Researcher: The target is a prophage protein with this sequence: MAMTLEQVRQVIITRMLSFTGIDQARIQYPNAPSFKVPKDGLWCRLTIAGGSSFISGITDLPCTRRTGSIMIQCFARPHTGEKDITVLSDALLGHFEYFFKDHLQCLQGQSIYAGKVSDFIQYNISIFYSVN

The starting design is a 72-residue minibinder: SMPSIMAVINLVQIAGNALLPEEMKEEFNDSHNEAQEYIFQNIDKLSEKEIHKMMIDLLMEFLKKKKEKLSQ

The predicted pose of the binder on its target:
Amino acid sequence: MAMTLEQVRQVIITRMLSFTGIDQARIQYPNAPSFKVPKDGLWCRLTIAGGSSFISGITDLPCTRRTGSIMIQCFARPHTGEKDITVLSDALLGHFEYFFKDHLQCLQGQSIYAGKVSDFIQYNISIFYSVN
Amino acid sequence: SMPSIMAVINLVQIAGNALLPEEMKEEFNDSHNEAQEYIFQNIDKLSEKEIHKMMIDLLMEFLKKKKEKLSQ
């Protein structure tokens, strides 16, 4: 197997640590219980979903390829962040789309407006990946 | 497939935020986030069919609550 699930997680987390489109204090990383939602301004939450495996190749040697998704939920409060949240969403797409490191290949991403709830508007960023 | 899984998660959230009254949205989005986290933590154990059912059932539960209020 070219990469373990934990190796995939660490490559993705390390990539997010290099992102400069928002203060790092405003990014909720997976399993970060000390994170506090900012009182104002943009914030986001990173989640990593490991996906299905399949055998690829044209030889008798087994070759597994794992797919998954990087999910980034972006939040803004109404009246203070609508333009800024779309700028953040586009920057996150650009930061992750087609990123390649080790055996992890990020693929096409998408940004979807997920709605408005009381104190927030939310955009969902999804970037699909494969591990070759 | 991951695109299908991400589509149902996103579509259910969009539908709930579009259809539910404001007073239900906080609970709905909390439940949606919990379901999404469970799915992601168990992605290797859940079939695509099970994931679709969970997300659809979540939405239908809240729509049923809305329908009951409209009938009062």

Where does it sit?

Modeller: Its first two helices lie across the target's strands. That surface offers nonpolar side chains such as M71, I112 and F128, alongside polar ones such as Q73, Q122 and N124. Every structure and binding verdict here comes from computation rather than measurement.

Researcher: The first round swaps binder F40->Q and I43->L. F40 rests on target T47, A49 and M71, and I43 on target G50. Is predicted binding increased, decreased or unchanged?

Modeller: Greatly decreased, with no reliable pose. A polar amide may suit that largely nonpolar patch poorly, though either swap could contribute. The starting design remains the current lead.

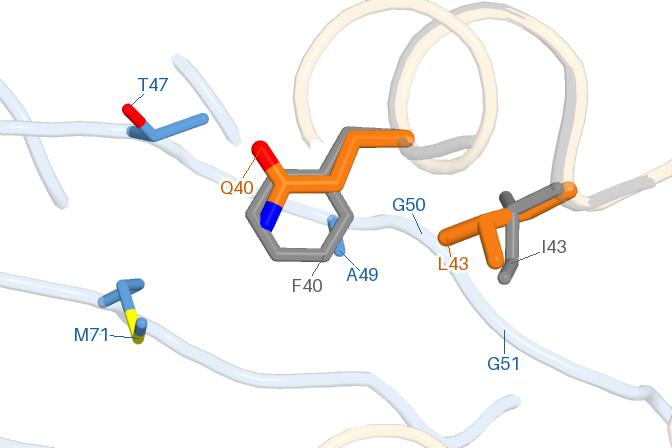
F40->Q and I43->L by target T47, A49, G50 and M71, with old side chains gray, new ones orange and target residues blue. These views use one predicted model apiece and draw its polar contacts as dashes; the discussion ignores those that don't recur across predictions.

Researcher: Next come M2->Q, Q13->H and I43->L. M2 touches target G68, S69 and F128, while Q13 touches target A114 and hydrogen-bonds to Q122 and N124. Is this an upgrade?

Modeller: No, a large predicted downgrade, and the binder's placement is uncertain. Glutamine is less hydrophobic than methionine, and histidine may not reach both of Q13's hydrogen-bond partners.

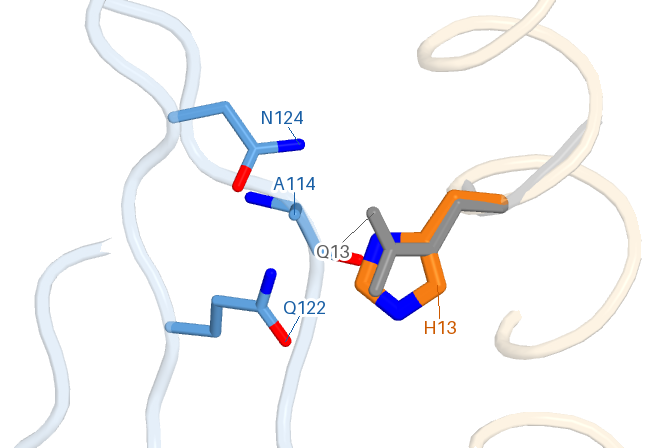
Q13->H beside target A114, Q122 and N124.

Researcher: I14 leans on target A114, E22 hydrogen-bonds to the target's S118 backbone, and K25 grazes target K116 and V117. What are I14->V, E22->I and K25->M likely to do to binding?

Modeller: Likely diminish it sharply, and the prediction settles on no clear pose. Isoleucine's side chain cannot hydrogen-bond, which may account for part of the loss.

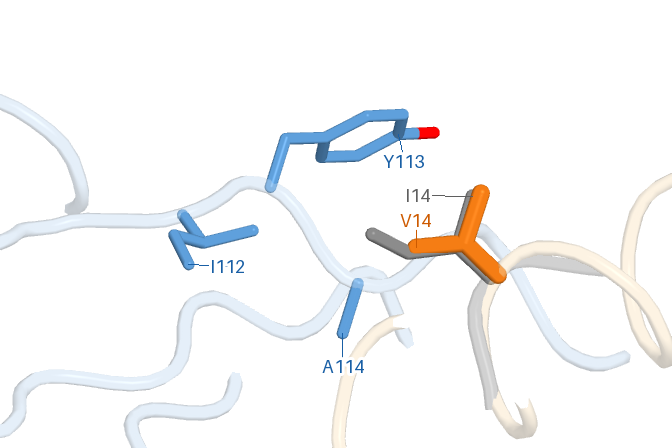
I14->V beside target I112, Y113 and A114.

Researcher: Take M2->Y with M6->N. Both methionines contact target S69 and F128, and M6 also meets target M71. Does this variant outperform the current lead?

Modeller: No, it is predicted to underperform badly, without a dependable pose. A rigid ring and a polar amide may be poor substitutes for flexible, nonpolar cover over target F128.

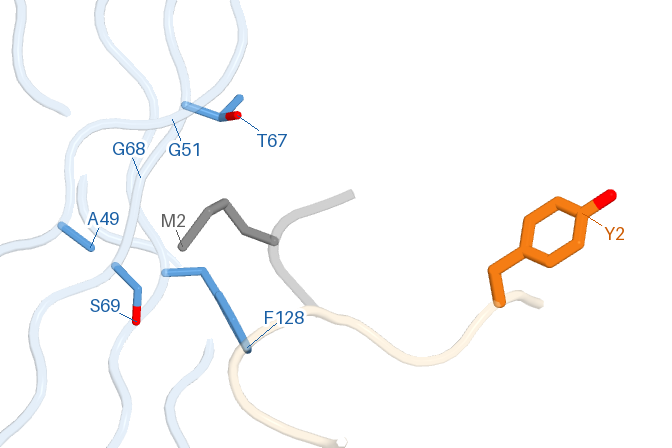
M2->Y near target G68, S69 and F128.

Researcher: F40->L and I43->L return to the contacts with target T47, A49, M71 and G50. Would I regret ordering that pair?

Modeller: Probably; predicted binding gets worse, and the pose is unresolved. The drop is smaller than in the first round, which shares I43->L, hinting that position 40 tolerates a nonpolar side chain better than an amide.

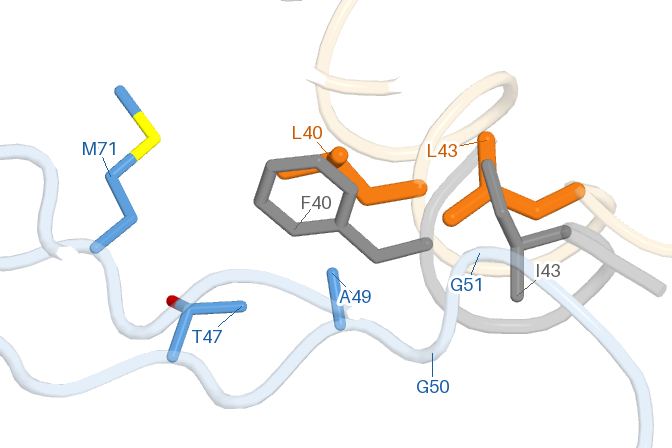
F40->L and I43->L near target T47, A49, G50 and M71.

Researcher: Now N33->D and I43->F. N33 hydrogen-bonds to target Q73, and I43 lies against target G50. True or false: this variant binds less tightly than the current lead.

Modeller: False; predicted binding is roughly equal, so neither swap is kept. D33 retains the bond to target Q73 and adds a salt bridge to R45, while F43 covers target G50 and G51. Binder N17 loses its contact with target G115, perhaps offsetting those gains.

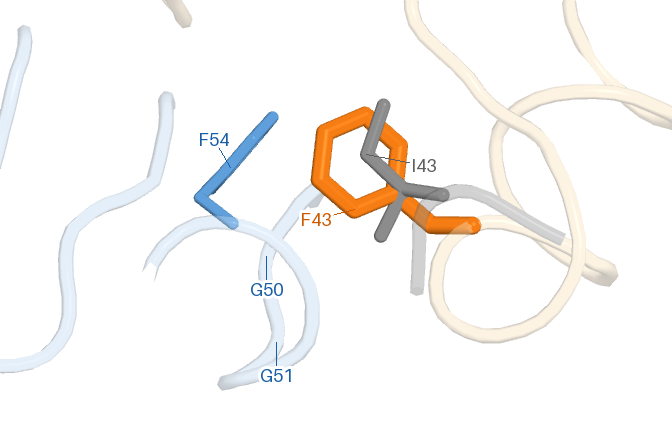
I43->F beside target G50, G51 and F54.

Researcher: P3 sits against target F128, and I14 against target A114. How would you classify the effect of P3->W with I14->R?

Modeller: Computed binding is much decreased, and no trustworthy pose emerges. Tryptophan may be too bulky there, or arginine may bring an unpaired charge onto a nonpolar surface.

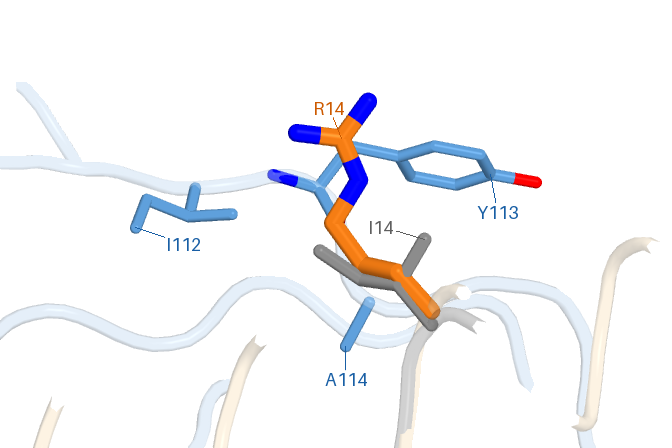
I14->R near target I112, Y113 and A114.

Researcher: K25 only brushes the target, E37 has no lasting contact, and I43 touches target G50. Are K25->V, E37->N and I43->Y an upgrade?

Modeller: No, a steep downgrade in the prediction, with no firm placement. The old contacts explain little. Valine and asparagine favor helices less than the residues they replace, so the second helix may suffer.

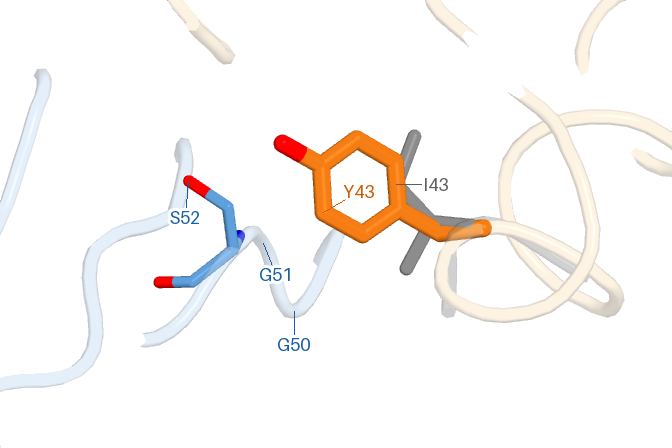
I43->Y beside target G50, G51 and S52.

Researcher: N10 rests on target I112 and hydrogen-bonds to N124. What is N10->T likely to do, together with I43->W at the target G50 contact?

Modeller: Likely diminish binding a great deal, by a prediction that leaves the pose uncertain. Threonine may fall short of target N124, though tryptophan's bulk could also matter.

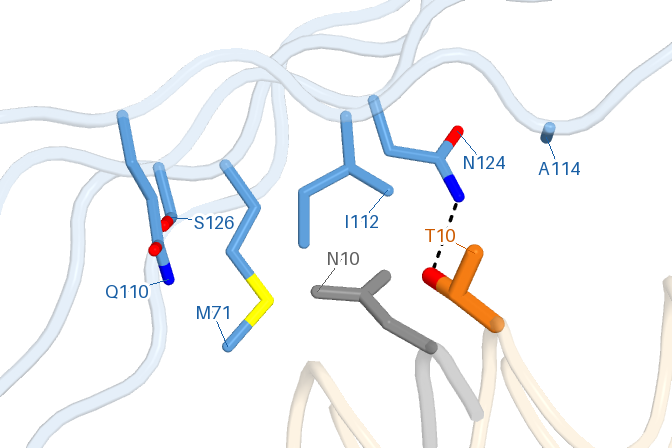
N10->T near target I112, N124 and S126.

Researcher: Consider E37->H and F40->L. E37 has no steady partner, while F40 covers target T47, A49 and M71. Is it fair to say this beats the current lead?

Modeller: No, its modelled binding falls far short, and it finds no convincing pose. Both variants with L40 so far lose ground, so leucine's shape may fit poorly, but neither isolates it.

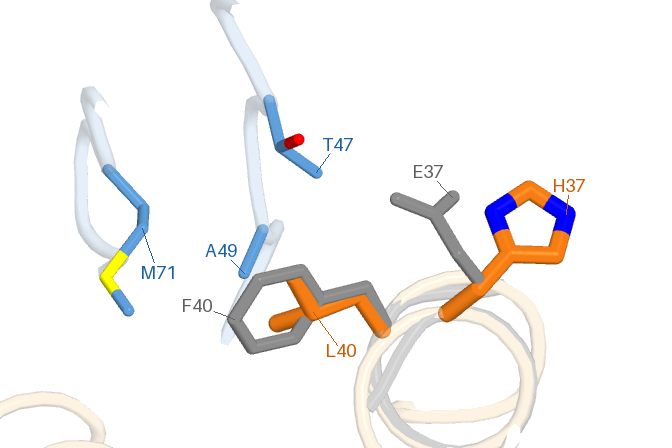
F40->L and E37->H with target T47, A49 and M71.

Researcher: M6 contacts target S69, M71 and F128. N17 and E22 hydrogen-bond to the target backbone at A114 and S118, respectively. Would I regret ordering M6->S, N17->T and E22->S?

Modeller: Probably; binding is expected to get much worse, and the new contacts are unclear. The shorter side chains could give up both nonpolar packing and the reach needed for those bonds.

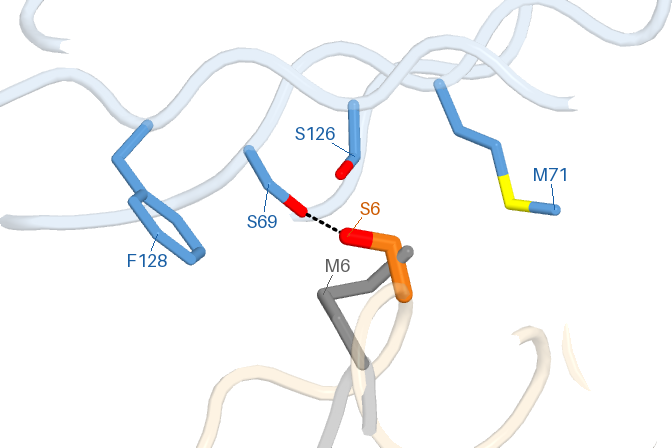
M6->S near target S69, M71 and F128.

Researcher: Now M6->V and F40->V. M6 lies on target S69 and F128, F40 on target T47 and A49, and both touch target M71. True or false: this variant binds less tightly.

Modeller: False; it is predicted to bind far more tightly and becomes the current lead. V6 keeps target F128, V40 keeps target T47 and A49, and neither packs against M71. Compact nonpolar side chains may let the helices seat better, though the two swaps cannot be credited separately.

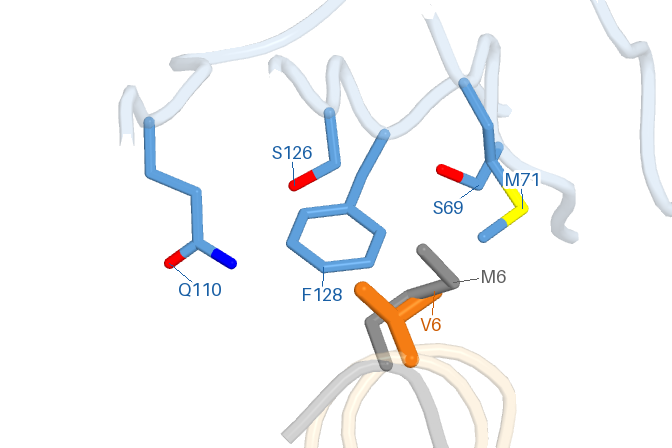
M6->V near target S69, M71 and F128.

Researcher: In this lead, P3 touches target F128, I14 now rests on target I112, and Q36 skims target M71 and Q73. Classify the effect of P3->E, I14->M and Q36->L.

Modeller: Predicted binding is increased, and all three join the valines in the current lead. E3 and M14 keep the same partners, while binder L36 and I9 now both pack against target M71. Better nonpolar cover of that methionine is plausible, but no swap is isolated.

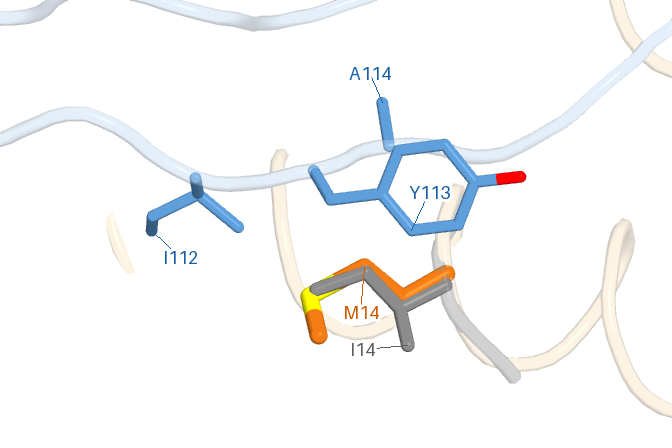
I14->M beside target I112, Y113 and A114.

Researcher: S1 has no stable contact, N10 meets target I112 and bonds to N124, and V40 sits on target T47 and A49. Are S1->H, N10->L and V40->L an upgrade?

Modeller: No, a major predicted downgrade, lacking a reliable pose. L10 cannot make asparagine's side-chain hydrogen bond, and L40 again appears in a losing combination.

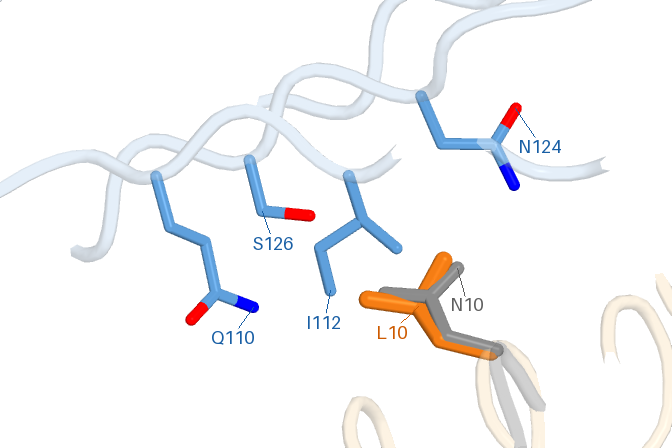
N10->L near target Q110, I112 and N124.

Researcher: Next are N10->T, N33->H and D44->V. N10 bonds to target N124, and N33 now bonds to target R45 and Q73. D44 touches target G51 and bonds to the backbone and side chain of S52. What is likely to happen?

Modeller: Binding is predicted to diminish greatly, with no settled placement. Several hydrogen-bonding positions change at once, and the replacements probably lack the necessary reach, geometry or polarity.

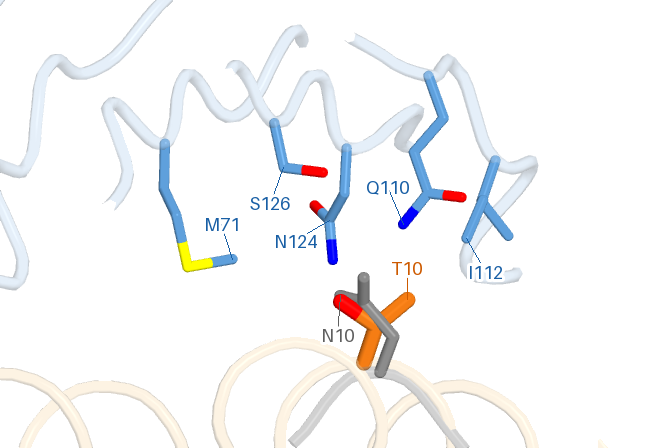
N10->T with target M71, I112 and N124.

Researcher: E3 contacts target F128, Q13 bonds to target Q122 and N124, and N29 leans on target V117. Does a variant with E3->H, Q13->M and N29->L outperform the current lead?

Modeller: No, it underperforms by a wide computed margin, and its pose is doubtful. Both replacements for Q13 occur in losing variants, suggesting that its amide matters, although other swaps accompany each.

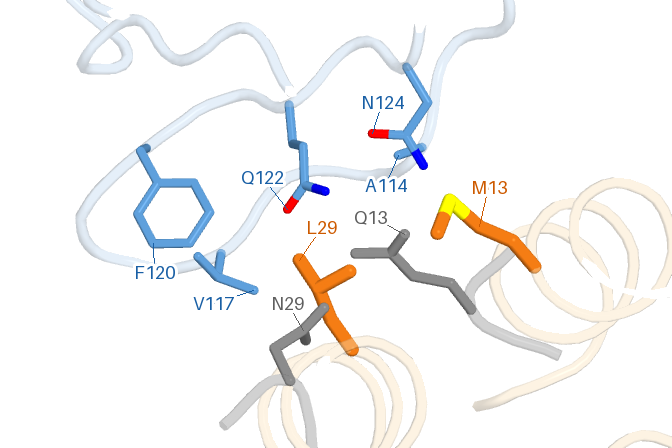
N29->L and Q13->M near target V117, Q122 and N124.

Researcher: M2 lies on target G68, S69 and F128, and I43 on target G50. Would I regret ordering M2->N with I43->Q?

Modeller: Probably; predicted binding gets far worse. N2 gains a hydrogen bond to target T67 but leaves S69, and Q43 adds one to the target's G50 backbone. Elsewhere, binder I9 loses target M71, and binder N33 loses its bond to target R45. The new bonds may not repay the lost contacts and the cost of stripping water from the amides.

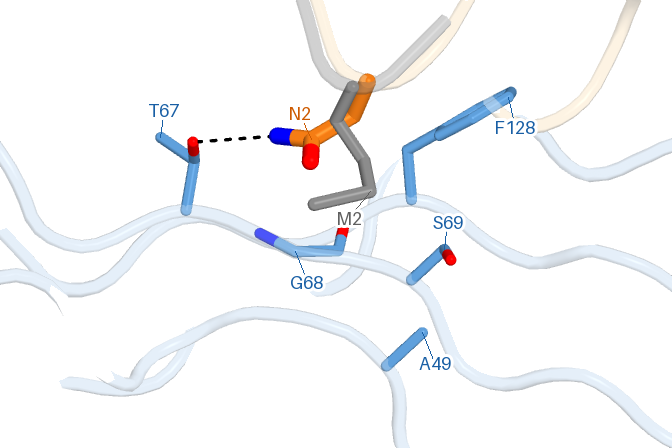
M2->N near target T67, G68, S69 and F128.

Researcher: Which design comes out best overall?

Modeller: The one carrying P3->E, M6->V, I14->M, Q36->L and F40->V. Its interface is confidently modelled, and its predicted binding is far better than the starting design's. Its sequence is: SMESIVAVINLVQMAGNALLPEEMKEEFNDSHNEALEYIVQNIDKLSEKEIHKMMIDLLMEFLKKKKEKLSQ

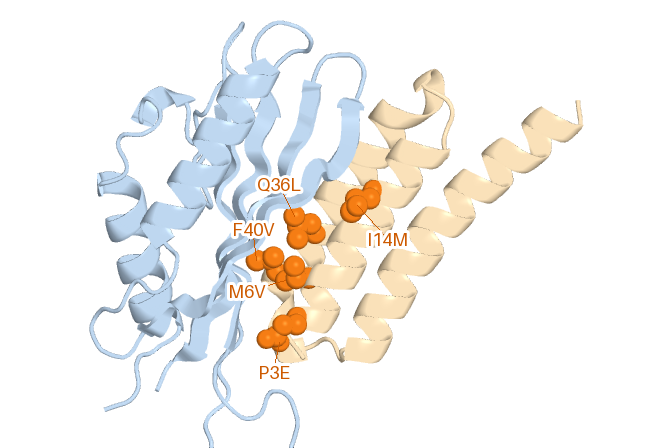
The final complex, with the target pale blue, the binder pale orange and side chains changed from the start as orange spheres.

Researcher: So what does this target want from a binder?

Modeller: The predictions favor nonpolar packing of modest size: valines at binder positions 6 and 40, M2 against target F128, I9 and L36 against target M71, M14 against target I112, and I43 over target G50.

They also favor keeping the polar anchors. Binder N10 and Q13 offer amides to target N124, with Q13 also reaching target Q122. Binder N33 pairs with target R45 and Q73, and D44 with target S52, while binder N17, E22 and K25 bond to the target backbone. Aspartate at 33 with phenylalanine at 43 appears tolerated.

Because the swaps come in groups, the cautions are inferences. The predictions disfavor polar replacements at binder positions 2, 6 and 40, leucine at 40, losing the amides at 10 and 13, and trading nonpolar packing for extra hydrogen bonds.